Side-chain swaps in a minibinder against 4-carboxymuconolactone decarboxylase

This site on 4-carboxymuconolactone decarboxylase mixes acidic and basic side chains with exposed backbone and a few nonpolar patches. A binder has to displace water from those polar groups and offer them suitable partners in return. Everything concluded here about binding, structures and outcomes alike, is computed rather than measured.

The target sequence is: MTYQSPNASAPKTGAPNSGESRLERGKRALAEIDGEAGRNVIAALADIAPDFANYVFEFPFGDIYSRPGLDLRSREIATIAALTAMGTATPQLKVHIEAGLNVGLTRDEITEIIIQMAVYAGFPAALNGLFAAKDVFAARFPVQKGPSDIRSGVQAGARS

The starting binder, 73 residues long, is: GLTPAERADIRKDMRHEKIRQRVISRRIAVLKQLLKDAGNDTDERAELKYLIANNNKRLAAHIAFYNKLAGKL

The binder meets the site with two helices. The first runs past target Pro68, Asp71 and Arg73, and the second reaches from target Arg107 and Phe141 across to Glu32 and Arg28. Each mutant is made from, and compared with, the working design, meaning the best one so far.

R27Y scores far below the starting design. Binder Arg27 lies against target Arg73 despite their like charges, forms a salt bridge with Glu109 and hydrogen-bonds to the Gly104 backbone. With tyrosine, the binder has no reliable predicted placement, probably because a neutral ring cannot reproduce that polar network.

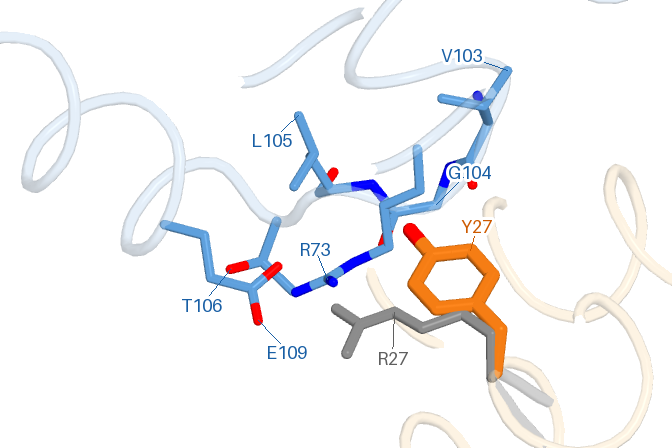
R27Y is overlaid on the earlier pose, with the old side chain gray, the new one orange, and target residues including Arg73, Gly104 and Glu109 blue. Each close-up shows one of several predicted models, with close polar atoms joined by dashes; only those that persist from model to model count as bonds in the text.

I19T/E47N is expected to reduce affinity sharply. Binder Ile19 has no consistent partner, whereas Glu47 rests against target Thr106 and Phe141 and engages both the charge and the backbone of Arg107. The mutant's pose is uncertain. Losing the carboxylate is the likelier cause, though the pair does not separate the swaps.

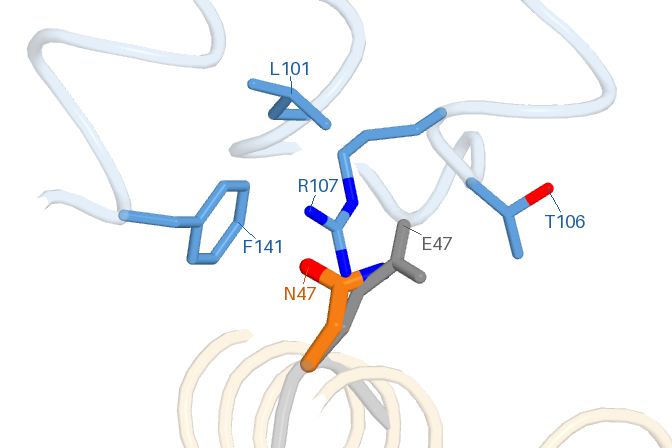
E47N is superimposed on the earlier pose beside target Thr106, Arg107 and Phe141.

E47M, made alone, also scores far below the working design. Methionine offers length and nonpolar surface but cannot form a salt bridge with target Arg107, and no dependable complex emerges. Packing alone appears insufficient here.

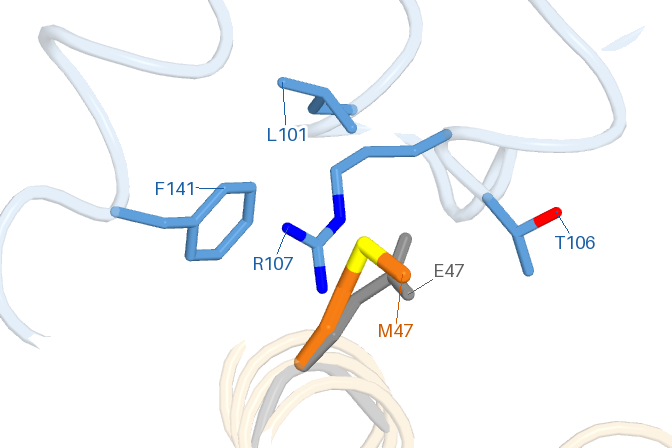
E47M is laid onto the earlier pose near target Thr106, Arg107 and Phe141.

L31Y/L51Y is expected to reduce affinity greatly. Binder Leu31 only grazes target Gly104 and Thr106, while Leu51 sits against Leu101 and Thr106. The mutant cannot be placed with confidence. The larger rings may crowd this stretch of the target, but either swap could be responsible.

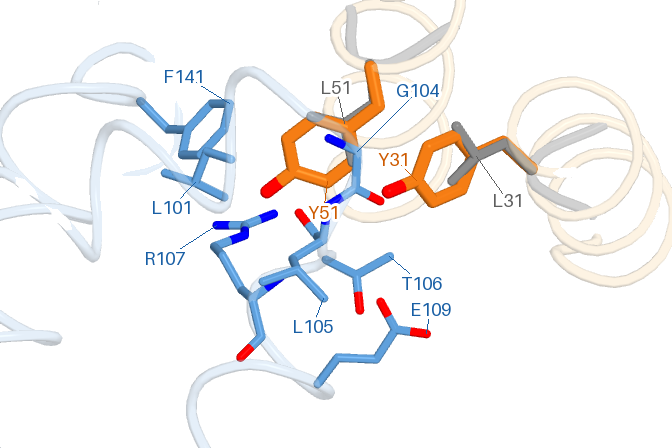
L31Y and L51Y are overlaid on the earlier pose around target Leu101, Gly104 and Thr106.

L31S scores far below the working design. Binder Leu31's light contact with target Gly104 and Thr106 hardly explains why serine leaves the pose unresolved. Leucine may help hold the binder's own helices together, which a small polar residue would do poorly.

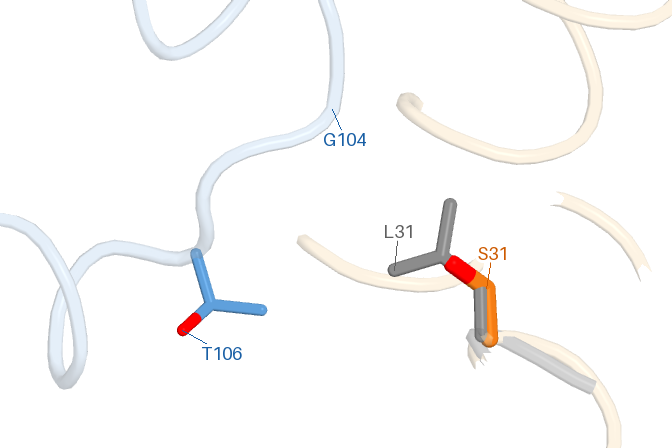
L31S is set onto the earlier pose next to target Gly104 and Thr106.

H16D scores above the starting sequence and becomes the working design. Histidine and aspartate both lie against target Pro68, and the binder shifts its position. A negative charge might suit a region that includes target Arg67, but no new contact at this residue accounts for the gain.

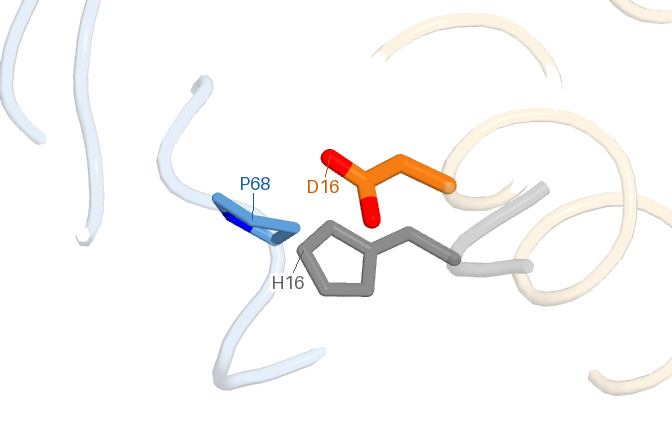
H16D is shown beside target Pro68.

D9Q/I24Q scores far below this new working design. Binder Asp9 brushes target Ser18, Ile24 brushes target Glu32, and after the swaps the placement is unreliable. Such faint contacts explain little, although isoleucine could be supplying nonpolar support that glutamine lacks.

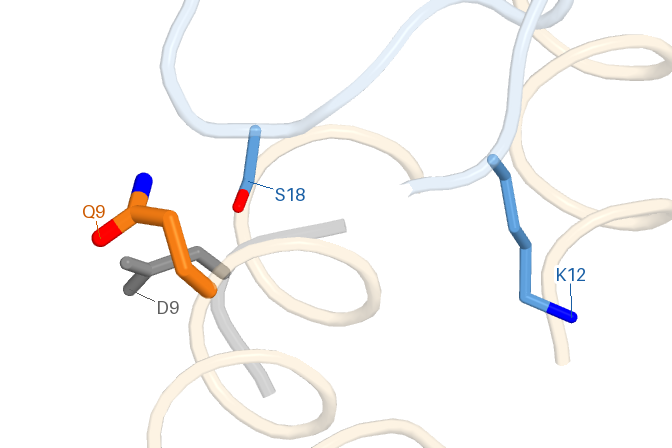
D9Q is shown with target Lys12 and Ser18.

E47W is expected to reduce affinity severely. A bulky, neutral indole replaces the glutamate that pairs with target Arg107, and the prediction settles on no clear pose. Even with target Phe141 nearby, aromatic surface seems no substitute for that pairing.

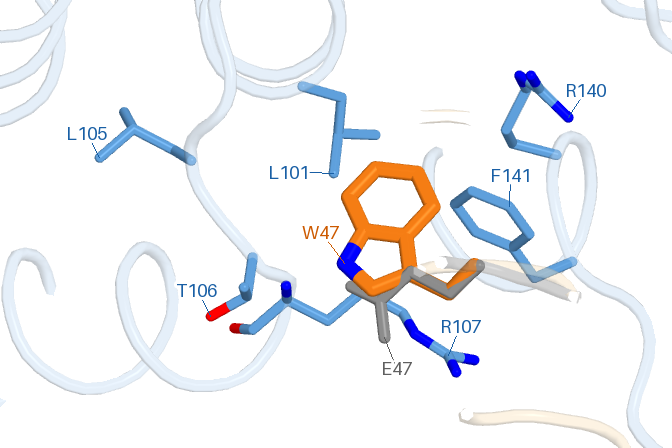
E47W is superimposed on the earlier pose among target Thr106, Arg107, Arg140 and Phe141.

V23H/V30E is expected to enhance affinity, and both swaps join H16D in the working design. Binder His23 lies against target Asp71, as valine does before it. Glu30 just reaches target Arg73, where Val30 has no lasting contact, and the pose moves. A polar neighbor for the aspartate and an acid near the arginine are both plausible benefits, but neither is tested alone.

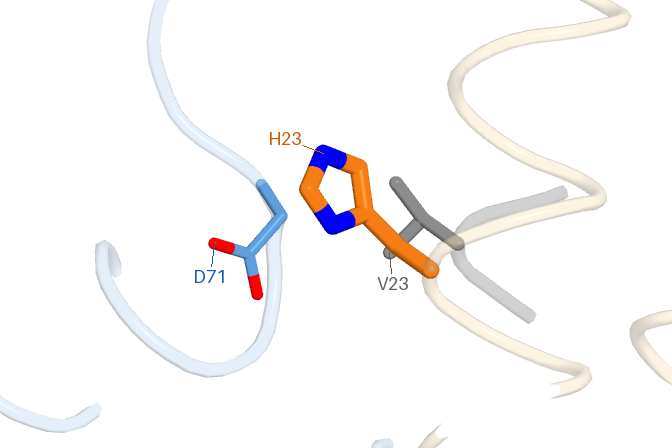
V23H is shown against target Asp71.

E47D scores far below the working design. Aspartate keeps the charge but is one methylene shorter, and it retains contact with target Phe141 while losing Thr106 and the bonds to Arg107. Together with the other swaps at binder position 47, this suggests that both charge and reach matter.

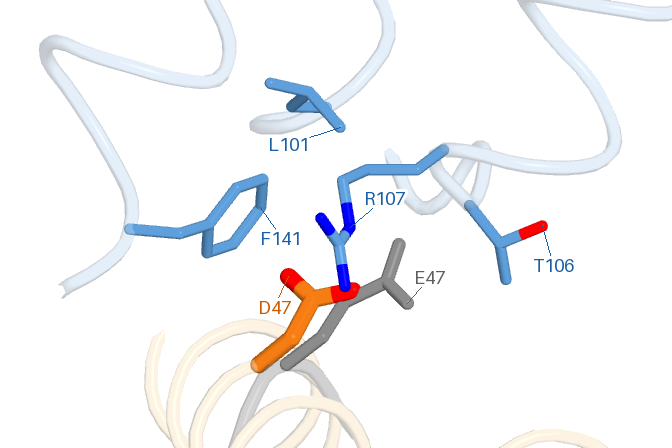
E47D appears with target Leu101, Thr106, Arg107 and Phe141.

D43N scores about level with the working design and is not kept. In this pose binder Asp43 only skims target Arg107, and asparagine skims Arg107 and Gln144. Elsewhere, binder Lys72 gains a hydrogen bond to the target Ser18 backbone, with no evident net benefit.

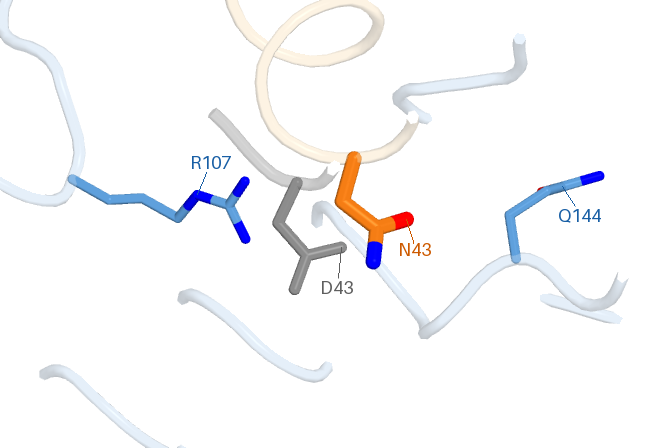
D43N is shown near target Arg107 and Gln144.

With I10K/I24L, the design scores far below the working one. Binder position 10 trades a faint contact with target Ser18 for one with Gly19, and position 24 loses its slight touch on target Glu32. The pose shifts, and binder Arg20 comes close to target Arg28. That repulsion may contribute, though it cannot be assigned to either swap.

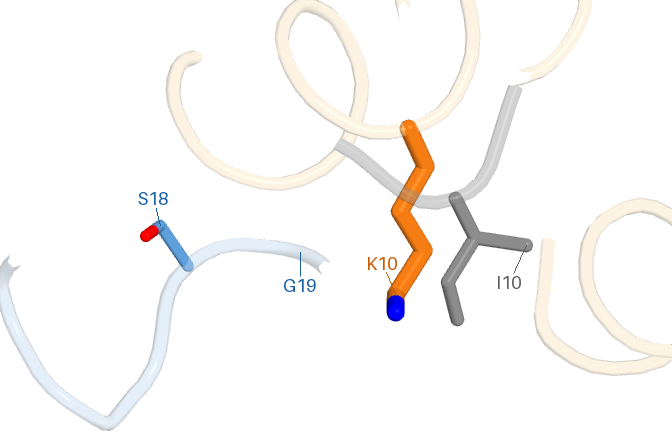
I10K is shown alongside target Ser18 and Gly19.

F65Y leaves predicted affinity essentially unchanged, so phenylalanine stays. Either ring rests on target Arg28. Tyrosine replaces packing against target Glu20 with a hydrogen bond, and binder Asp9 picks up contact with target Asn17. The new bond may merely repay the cost of taking water from the hydroxyl.

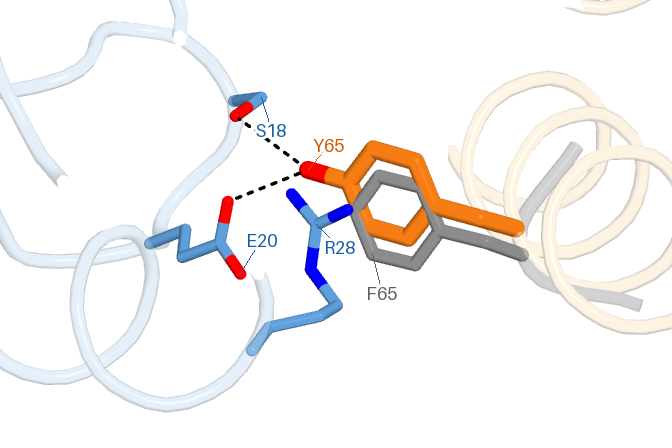
F65Y appears with target Ser18, Glu20 and Arg28.

L2S scores on a par with the working design and is set aside. Neither side chain holds a contact with the target from this loop at the binder's amino terminus, which fits the lack of effect.

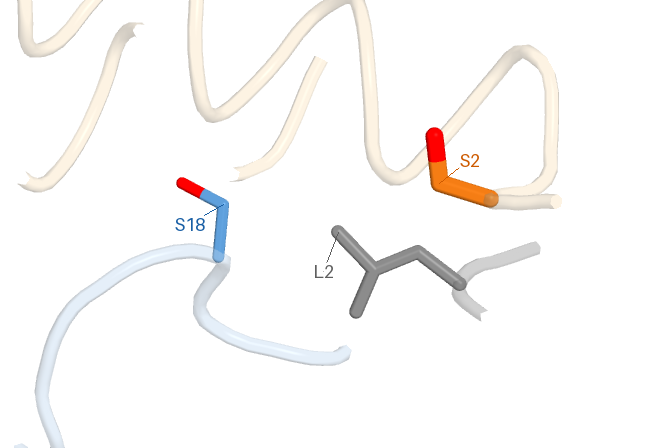
L2S is shown with target Ser18.

Y50E makes no appreciable difference to expected affinity and is not carried forward. Binder Tyr50 hydrogen-bonds to target Arg140 and lies against it and Phe141. Glutamate forms a salt bridge with Arg140 and still meets Phe141, apparently an even exchange.

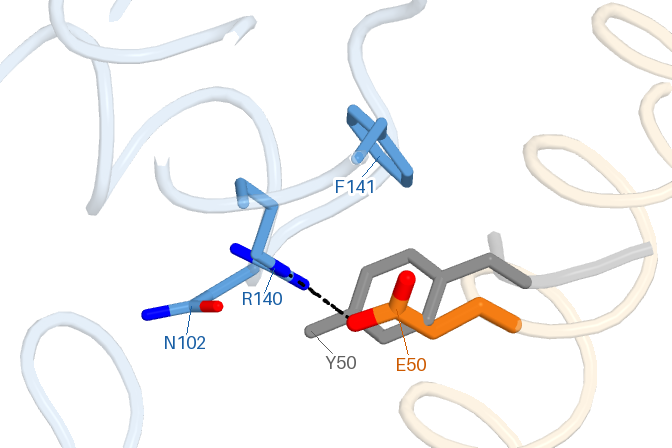
Y50E is shown among target Asn102, Arg140 and Phe141.

D9W/L51F is expected to reduce affinity by a wide margin. Binder Asp9 has only glancing contact with target Pro16, while Leu51 nestles against Leu101 and Thr106. The mutant yields no trustworthy pose. As with tyrosine, a ring at position 51 may be too bulky, but again a second swap clouds the inference.

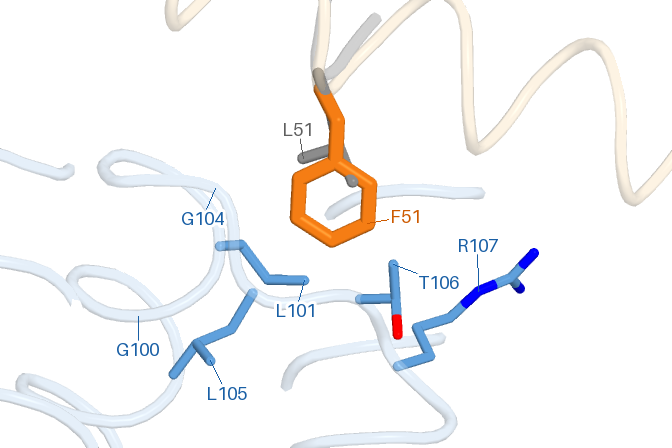
L51F is overlaid on the earlier pose near target Leu101, Leu105 and Thr106.

I10E scores about the same as the working design, which keeps its isoleucine. A marginal contact with target Ser18 gives way to an equally marginal one with Gly19, so this binder position seems to add little to the interface.

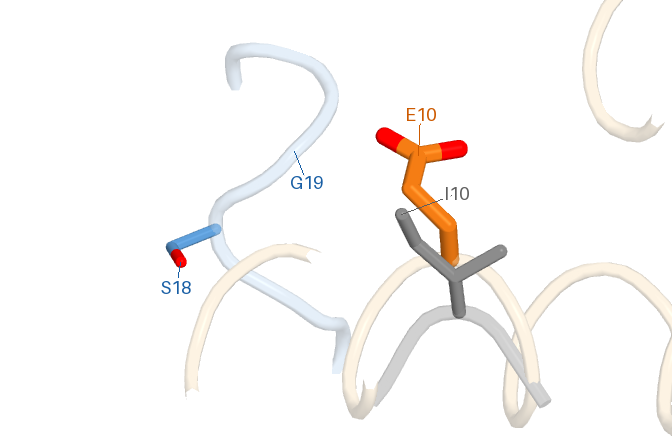
I10E appears beside target Ser18 and Gly19.

E44K scores above the working design and is adopted. Binder Glu44 scarcely reaches target Arg107, whereas lysine forms a salt bridge with neighboring Asp108. Reversing the charge probably helps by giving a loosely engaged position a definite partner.

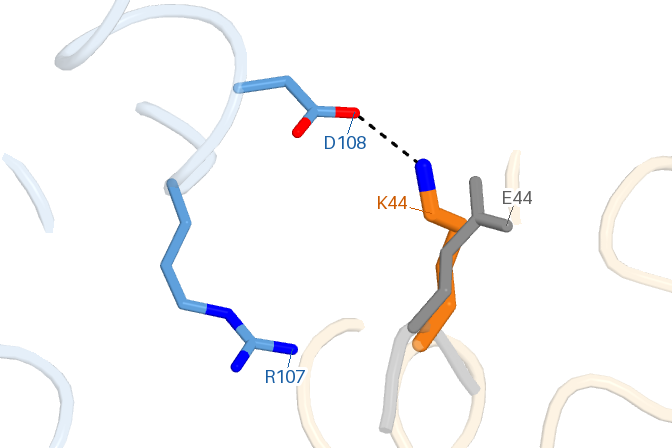
E44K is shown with target Arg107 and Asp108.

The best design overall is H16D/V23H/V30E/E44K, which scores far above the start and has a confidently predicted interface. Its sequence is: GLTPAERADIRKDMRDEKIRQRHISRRIAELKQLLKDAGNDTDKRAELKYLIANNNKRLAAHIAFYNKLAGKL

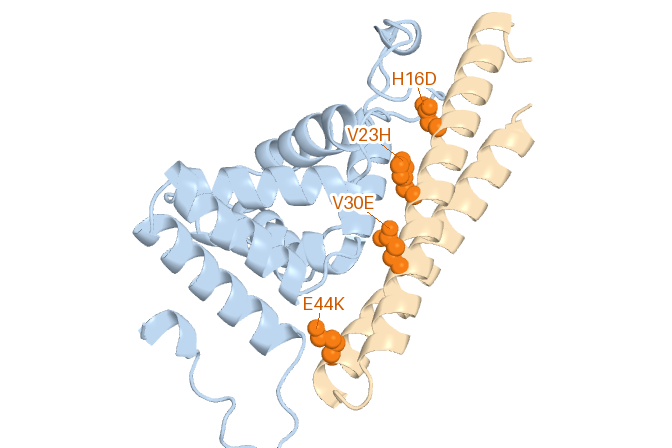
The whole final complex is shown with the target pale blue, the binder pale orange, and the side chains changed by H16D/V23H/V30E/E44K as orange spheres.

The predictions favor a binder with precisely placed charges around the target stretch from Leu101 to Glu109. Binder position 47 needs glutamate to reach the side chain and backbone of target Arg107, and position 27 favors arginine for target Gly104 and Glu109. Lysine at binder position 44 extends this network to target Asp108. On the binder's first helix, aspartate at 16 is favored, as is the combination of His23 and Glu30.

Leucine is worth keeping at binder position 31 and, on the evidence of paired swaps only, so are Leu51 and Ile24. Binder position 50 accepts tyrosine or glutamate opposite target Arg140, and position 65 accepts phenylalanine or tyrosine against target Arg28. Binder Arg20, Asn54 and Arg58 hydrogen-bond to target backbone, and Arg58 and His62 engage target Glu32, but no swap tests their importance.

The predictions argue against shortening or neutralizing binder Glu47, putting tyrosine at 27 or serine at 31, and, less certainly, placing an aromatic ring at 51. They favor leaving that center intact and adjusting charge and polarity around its edges.